# Single substitutions in a nanobody against a DUF547 protein

The target was a DUF547 domain-containing protein from Acidobacteriota.

Target sequence: MMKKNLYRRRVGLAIVCAMVLGSMSTLARAADFSYDDWGDVLAKFVDDNGLVDYQGLAADRQALDRFVDLIETTGPKSDPEAFPTREHQLAYYINAYNAHVFKAVLELSPDAKTVWGVTGTGYGFFVRMKVIVDGEKMSLKSLEDDIVRDGFKDPRIHAALNCASVGCPQLPPVPFLPERLDEQLEAEMTKFVNEERNCKIDEAAGTATLSKIFDWFRKDFEEFEAERGGGGLREYINRYRPADSQLSADLKLKFAKYDKRLNRQ

Starting nanobody, numbered sequentially along the chain: QVQLQESGGGLVQPGGSLRLSCAASGDISSIRAMGWYRQSPGKQRELVATIYPKGGTAHVYSVKGRFTISRENAKNAWYLQMNSLKPEDTGVYYCHAYVRGYTESWGQGTQVTVSS

Folding the sequences together gives this model.
């Protein structure tokens, strides 16, 4: 929203002021955007199991607050030259989602055990609460559905967006970065489908129990797989599983109950 | 900025082990993450493992359980211990660092060859 719309003026004196303001705005914008603060948060507060030290973060939150302030004012629409590629834009929105989730958890009651609320729907956290991304107010659900899912059509983001629950993908201790985004997303999806909590074969029962994420977003995975000539969800998952641990065609697919407990240390 | 130098590559039989070393010099305090990449013949370079200043690690699935990344702060060095090596692990291994602003620094590469 914030690419400055300098008003065309009719008197010569306004031209000098507009040029000075434009120059200062350009220089400040070009110097400001960095994932350093977000990277510091991830490195300090996310452990090897992807669990978050929210208590420690609440006591030492300046880096998170600076990064959230940055993504509230700067992004692909307000500074397209800083985000010139699809990878710059997708990395931005993934990191923005995850950072806003961290901040939103800190604003819950200290006793909160879940972000899903008493009804288990998550309406308050994901739909009613608003965040600001690149000057635009929206819900976390809209950020995920309308921007990340619909705008990029990359189902690997379901292994990268963390909704503050044990059932979520585990966050890496580094930001998603434009230059390595494809490799990072590939690694996170590979990790996700090879964790037994997310894909467990029971050969005696003839079943494979999958994360609920594959049920909720089944269409995303199946549409993506179909566009590259594949079959469906089973084939999508099998691209990430080792040859000796494939989902065979005769396994019945089941979906696990989603673990809505807060992903705290 | 930061300069990286690999060592420890070589020829090894299937099932064998190698230990790669990466020595860093220059602006050490700017390093935010260290990693190892590899480039197999005819393939694109791929991430193998990452280690962070706090000690957290990540490994690509194909090497999990066989390779271990570690660091030695006193020497500004990182290591990749490679066990149970397979012919598919053959390639050039590059030390990699993210530095402040998440720009990248790369080593020159060290050859690892796994064959009988």
């Amino acid at each position: 929203m914030m690419k400055k719309n300098l008003y065309r003026r009719r008197v010569g004196l306004a031209i000098v002021c507009a040029m000075v303001l434009g120059s200062m705005s350009t220089l400040a914008r070009a110097a400001d955007f960095s994932y350093d603060d977000w990277g510091d948060v991830l490195a300090k507060f996310v452990d090897d199991n992807g669990l978050v030290d929210y208590q420690g973060l609440a006591a030492d939150r300046q880096a998170l607050d600076r990064f959230v302030d940055l993504i509230e004012t700067t992004g692909p629409k307000s500074d397209p030259e800083a985000f010139p590629t699809r990878e710059h834009q997708l990395a931005y929105y993934i990191n923005a989602y995850n950072a806003h989730v961290f901040k939103a958890v800190l604003e819950l009651s200290p006793d909160a055990k879940t972000v899903w609320g008493v009804t288990g729907t998550g309406y308050g956290f994901f739909v009613r609460m608003k965040v600001i991304v690149d000057g635009e107010k929206m819900s976390l659900k809209s950020l995920e559905d309308d921007i990340v899912r619909d705008g990029f059509k990359d189902p690997r983001i379901h292994a990268a967006l963390n909704c503050a629950s044990v059932g979520c993908p585990q966050l890496p201790p580094v930001p998603f970065l434009p230059e390595r985004l494809d490799e990072q997303l590939e690694a996170e999806m590979t990790k996700f489908v090879n964790e037994e909590r997310n894909c467990k074969i029971d050969e005696a029962a003839g079943t494979a129990t999958l994360s609920k994420i594959f049920d909720w977003f089944r269409k995303d995975f199946e549409e993506f797989e179909a566009e590259r000539g594949g079959g469906g969800l089973r084939e999508y998952i099998n691209r990430y599983r080792p040859a000796d641990s494939q989902l065979s065609a005769d396994l019945k697919l089941k979906f696990a109950k989603y673990d809505k407990r807060l992903n705290r240390q | 900025q930061v300069q990286l130098q690999e060592s420890g590559g070589g020829l090894v039989q299937p099932g064998g082990s190698l230990r790669l070393s990466c020595a860093a010099s220059g602006d050490i305090s700017s390093i935010r993450a260290m990693g190892w990449y590899r480039q197999s013949p005819g393939k694109q370079r791929e991430l193998v493992a990452t280690i962070y200043p706090k000690g957290g690690t990540a490994h690509v699935y194909s090497v999990k359980g066989r390779f271990t990344i570690s660091r030695e702060n006193a020497k500004n060095a990182w290591y990749l211990q490679m066990n149970s090596l397979k012919p598919e692990d053959t390639g050039v291994y590059y030390c990699h660092a993210y530095v402040r602003g998440y720009t990248e620094s790369w080593g020159q590469g060290t050859q690892v060859t796994v064959s009988s």

All structures and changes in binding described here were computed, and none was measured.

## 1. R32N

With R32N in CDR1, the binder was predicted to underperform the starting design. R32 had rested against the target's D36 and formed salt bridges with both D36 and D40. The mutant could not be placed on the target with confidence. Asparagine is shorter and neutral, so it probably could not replace arginine at this acidic stretch of helix.

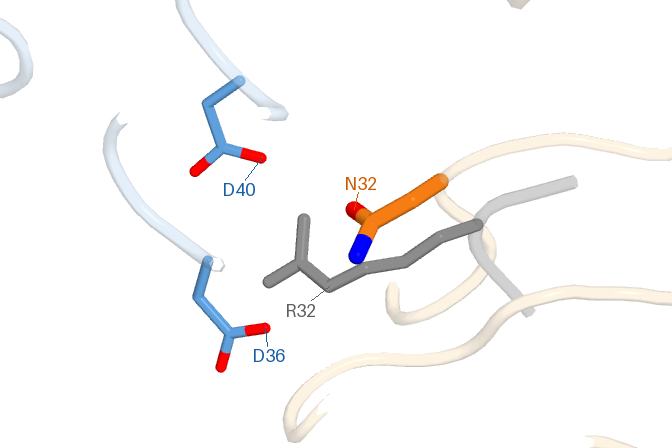
R32N beside the target's D36 and D40, with the old side chain gray, the new one orange and target residues blue. In every panel, a dashed line is a polar contact in that particular model; the text follows the consensus of the predictions, so the two can differ.

## 2. K54G

Predicted affinity following K54G, in CDR2, turned out lower than that of the starting design. K54 had lain against the target's K44 and hydrogen-bonded to its backbone. No reliable binding mode emerged with glycine, which may reflect the loss of that side chain, a more flexible loop, or both.

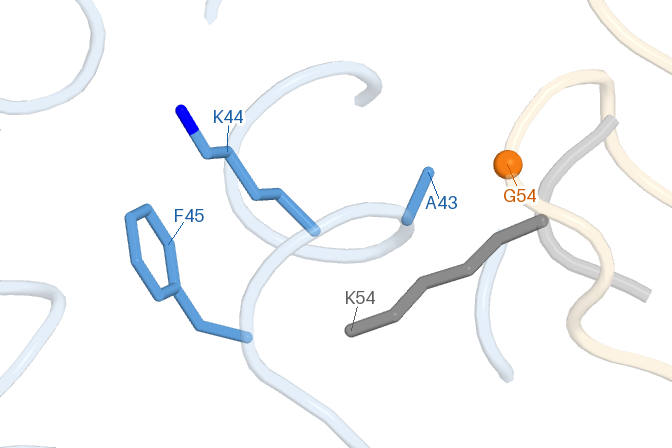
K54G with the target's A43, K44 and F45.

## 3. R100H

The R100H substitution in CDR3 was roughly neutral for predicted affinity, so the starting design was kept. R100 had only grazed the target's D36, and histidine made no lasting contact. Elsewhere, the binder's Y37 and L47 settled against the target's E183, while R32 lost its bridge to D36 and Y61 left the target's N194. Position 100 apparently contributed little in this pose.

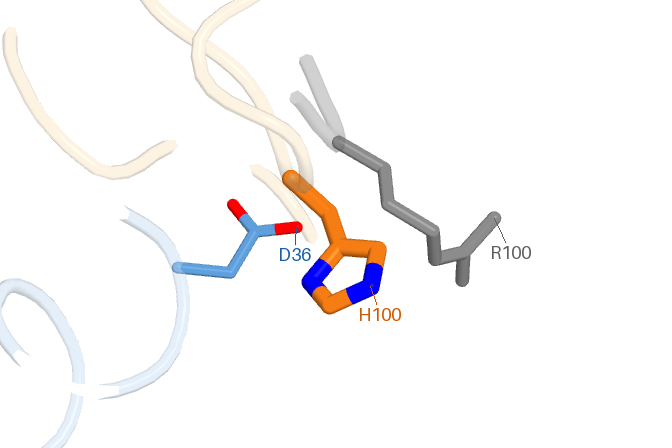
R100H near the target's D36.

## 4. Y52M

With Y52M in CDR2, modelled binding fell far below that of the starting design. The tyrosine had packed against P173 and V174 in a target loop, and the mutant had no well-defined position on the target. Aromatic rings stack well on proline, and a flexible methionine, though hydrophobic, was presumably a poor replacement for that flat face.

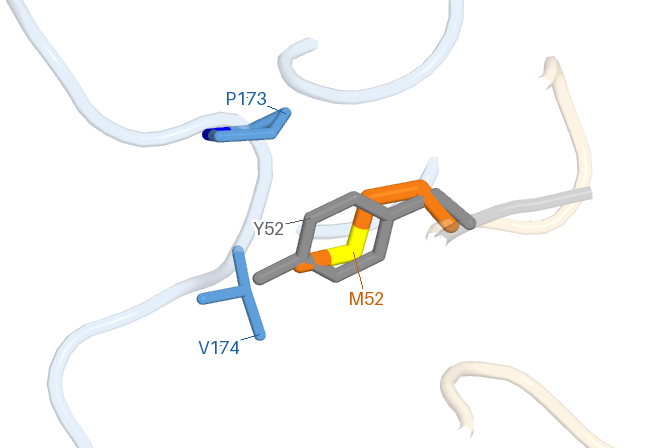
Y52M laid onto the earlier design's pose, with the target's P173 and V174.

## 5. G101H

Predicted affinity was essentially unaltered by G101H in CDR3, and the substitution was not retained. G101 had hydrogen-bonded through its backbone to the target's D36. Histidine preserved that bond, added another to D36 and packed against it. There was evidently room for a side chain, but the extra contacts brought no clear benefit.

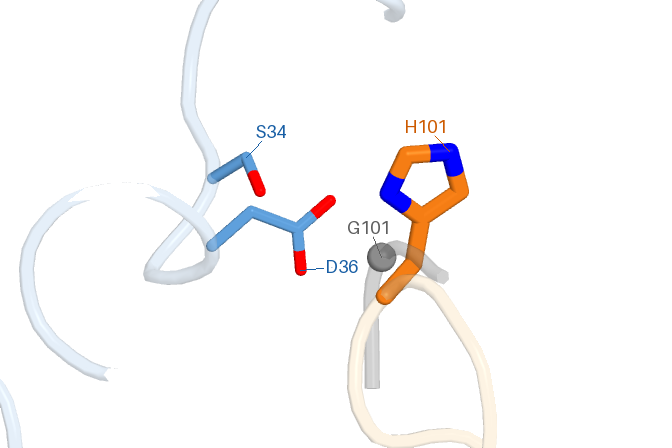
G101H with the target's S34 and D36.

## 6. R32L

With R32L in CDR1, the binder was predicted to fall well short of the starting design. Leucine cannot make arginine's salt bridges to the target's D36 and D40, and the model gave no trustworthy complex. As with asparagine, losing the positive charge was a likely cause, perhaps made worse by putting a nonpolar group next to carboxylates.

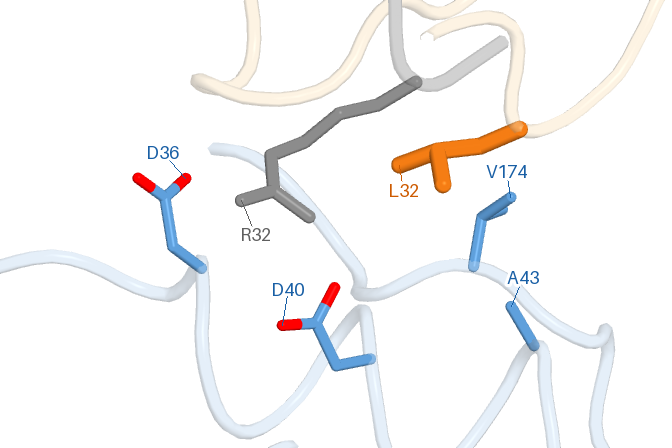
R32L with the target's D36, D40, A43 and V174.

## 7. G56R

Computed affinity following G56R in CDR2 turned out much higher, and this mutant became the best design so far. Glycine had scarcely reached the target's D48. Arginine packed against D48, P172 and K191 and formed a salt bridge with E188, despite sitting close to the like charge of K191.

The pose also shifted. The binder's R100 gained a salt bridge to the target's D40, while R32 lost its bridge to D36 and Y61 again left N194. The gain plausibly came from occupying a nearly unused site, although the rearrangement may have contributed.

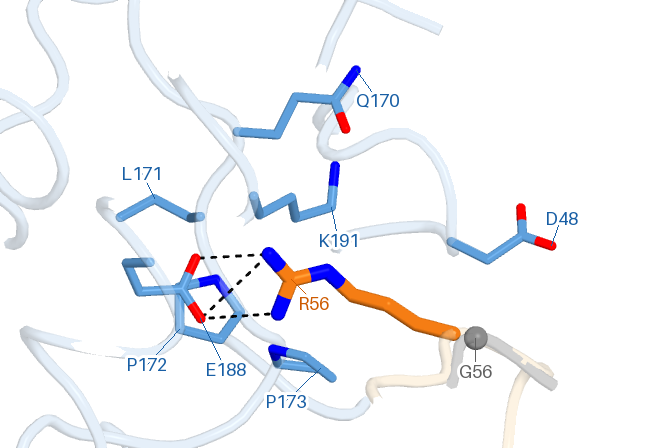
G56R, with the old binder laid onto the new pose, among the target's D48, P172, E188 and K191.

## 8. R32H

The R32H substitution in CDR1 sharply reduced predicted affinity relative to the G56R design. R32 had retained a salt bridge to the target's D40, and with histidine the binder's placement became uncertain. Histidine is shorter and mostly uncharged at neutral pH, so this suggested that a long, positive side chain still mattered even without the bridge to D36.

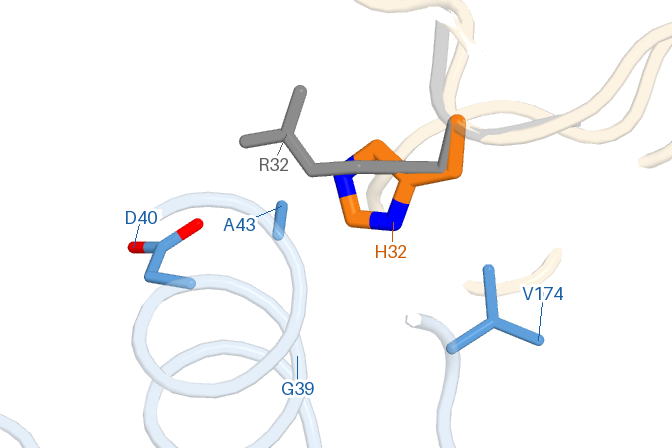
R32H with the target's G39, D40, A43 and V174.

## 9. R56D

With R56D in CDR2, predicted binding dropped steeply from that of the G56R design. Arginine's bridge to the target's E188 and its packing on P172 and K191 disappeared. Aspartate touched only D48, bringing two negative charges together, and the binder's R100 lost its bridge to D40. Short reach and repulsion probably both counted against it.

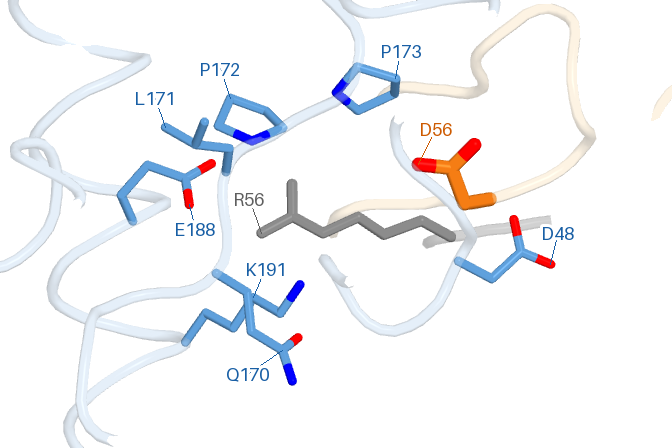
R56D among the target's D48, P172, E188 and K191.

## 10. Y102P

Modelled affinity was little changed by Y102P in CDR3, and G56R remained the best design so far. Y102 had covered the target's G39, V174, P175 and L177, whereas proline merely brushed D36. Elsewhere, the binder's R56 gained a hydrogen bond to the backbone of the target's L171, and Y61 packed on the target's R241 and bonded to its backbone. The binder's Y98 lost its packing on R180. Either these changes compensated, or the tyrosine mattered less than its contacts suggested.

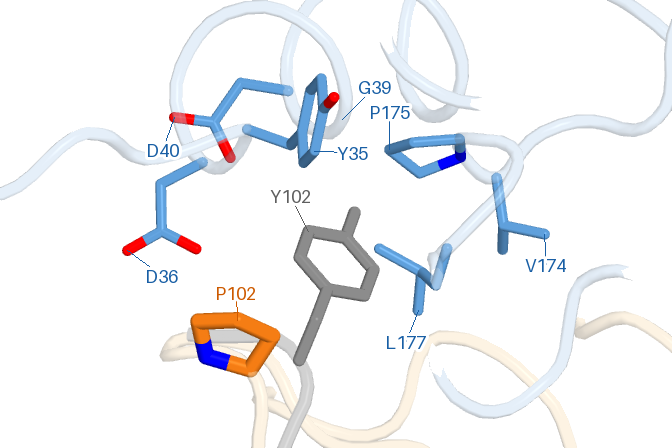
Y102P with the target's D36, G39, V174, P175 and L177.

## 11. Y102L

With Y102L in CDR3, the binder appeared in the model to match the G56R design, which was kept. Of the tyrosine's partners on the target, leucine held only L177. Since two very different replacements had been tolerated, the ring's broad packing was probably dispensable.

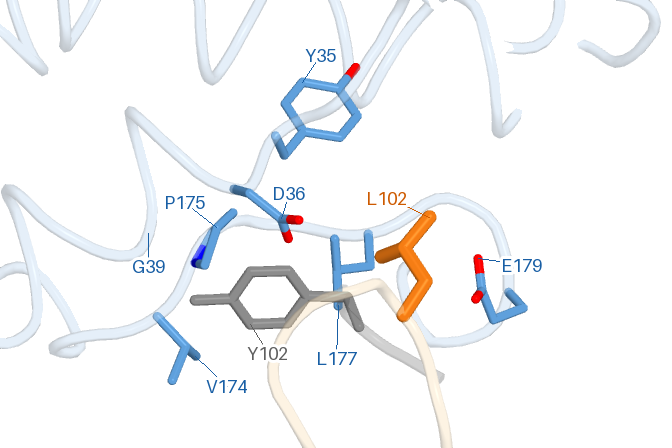
Y102L with the target's G39, V174, P175 and L177.

## 12. R56Y

Predicted affinity following R56Y in CDR2 came out about the same, so arginine stayed. Tyrosine kept the packing on the target's D48, P172 and K191 and extended it to G50, Q170, L171, P173 and E188. It exchanged the E188 salt bridge for a hydrogen bond and also bonded to the backbone of Q170. The binder's T57 gained a backbone hydrogen bond to K191, while Y102 came away from G39.

A positive charge therefore seemed optional here. Arginine and tyrosine share a long reach and a hydrogen-bond donor at the tip, which may be what this site required.

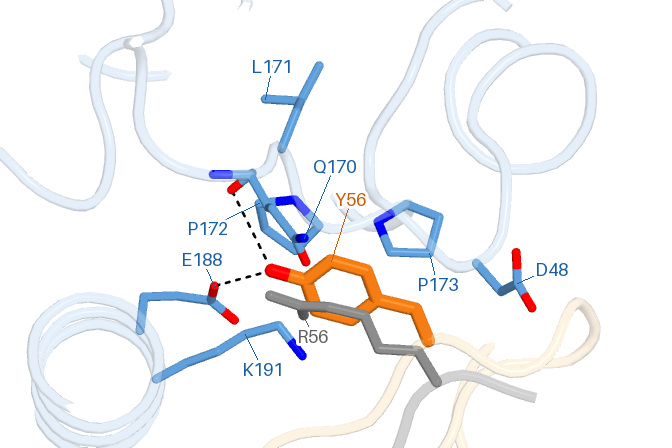
R56Y among the target's D48, Q170, P172, E188 and K191.

## 13. E104D

The E104D substitution in CDR3 enhanced predicted affinity, and the design carrying both G56R and E104D became the best design so far. Aspartate kept glutamate's salt bridge to the target's R180, and the binder's Y98 gained hydrogen bonds to R180 and E183. The shorter acid may have held R180 in a position that suited this small polar network.

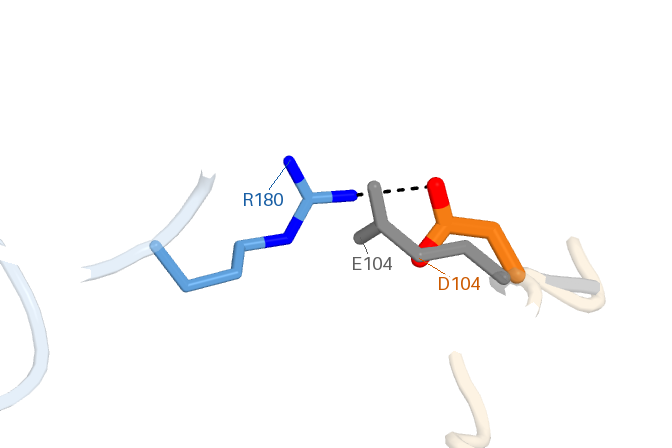
E104D with the target's R180.

## 14. R56W

With R56W in CDR2, computed binding fell far below that of the double mutant. There, arginine had packed on the target's D48, P172 and K191, bridged to E188 and hydrogen-bonded to the backbone of Q170. Tryptophan yielded no convincing complex. Tyrosine had been accepted, so lost charge alone was an unlikely explanation. The wider indole may have fitted poorly or held its donor in the wrong place.

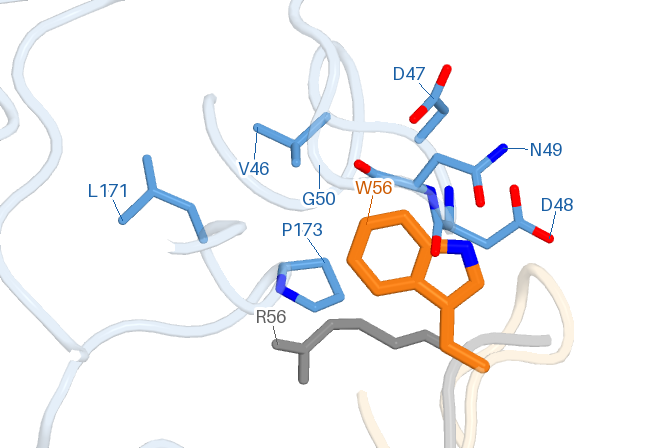
R56W laid onto the earlier design's pose, with the target's D48, G50, L171 and P173.

## 15. Y52Q

Predicted affinity was severely compromised by Y52Q in CDR2, again compared with the double mutant. Y52 had still been packing on the target's P173 and V174, and the glutamine mutant found no dependable pose. Neither a polar nor a hydrophobic flexible chain had replaced it, which pointed to the ring itself.

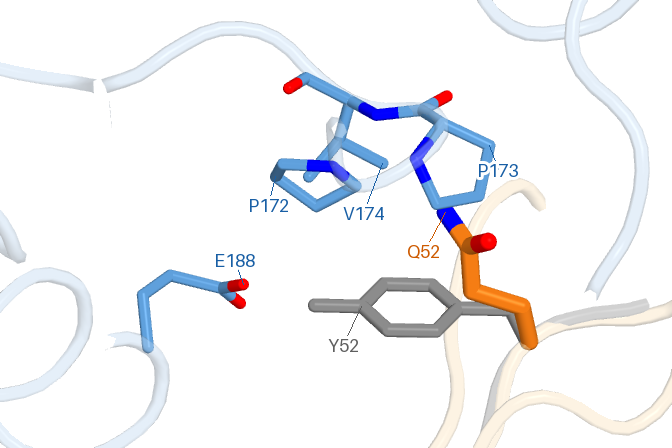
Y52Q laid onto the earlier design's pose, with the target's P172, P173, V174 and E188.

## What the predictions favor

The best design overall carried G56R and E104D. It was predicted to bind far better than the start, with moderate confidence in the modelled interface.

Final sequence: QVQLQESGGGLVQPGGSLRLSCAASGDISSIRAMGWYRQSPGKQRELVATIYPKGRTAHVYSVKGRFTISRENAKNAWYLQMNSLKPEDTGVYYCHAYVRGYTDSWGQGTQVTVSS

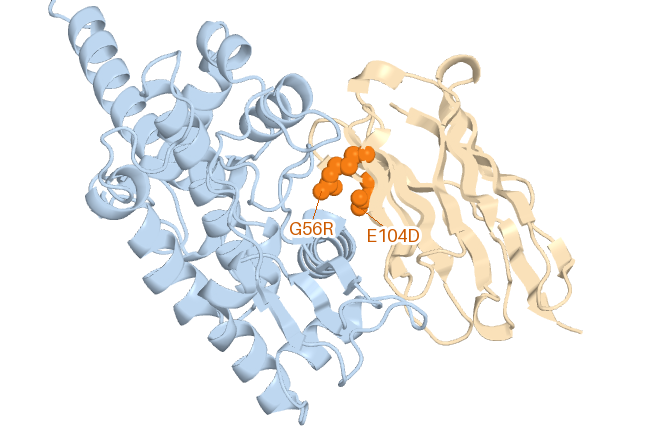
The final complex, with the target pale blue, the binder pale orange and the side chains that differ from the start as orange spheres.

The predictions favored arginine at binder position 32, facing the target's D40, and tyrosine at 52, against P173 and V174. Position 56 called for a long side chain with a donor at its tip, either arginine or tyrosine, lying across the target's D48, P172 and K191 to reach E188. At 104, aspartate was preferred to glutamate opposite the target's R180, with the binder's Y98 bonding nearby. K54, which bonded to the target's backbone around K44, was worth keeping, although only glycine was tried in its place.

Binder positions 100 to 102 tolerated the substitutions tried, though R100 was varied only before it gained its bridge to D40. The predictions argued against shorter, neutral residues at 32, flexible replacements for the ring at 52, glycine at 54, and glycine, aspartate or tryptophan at 56.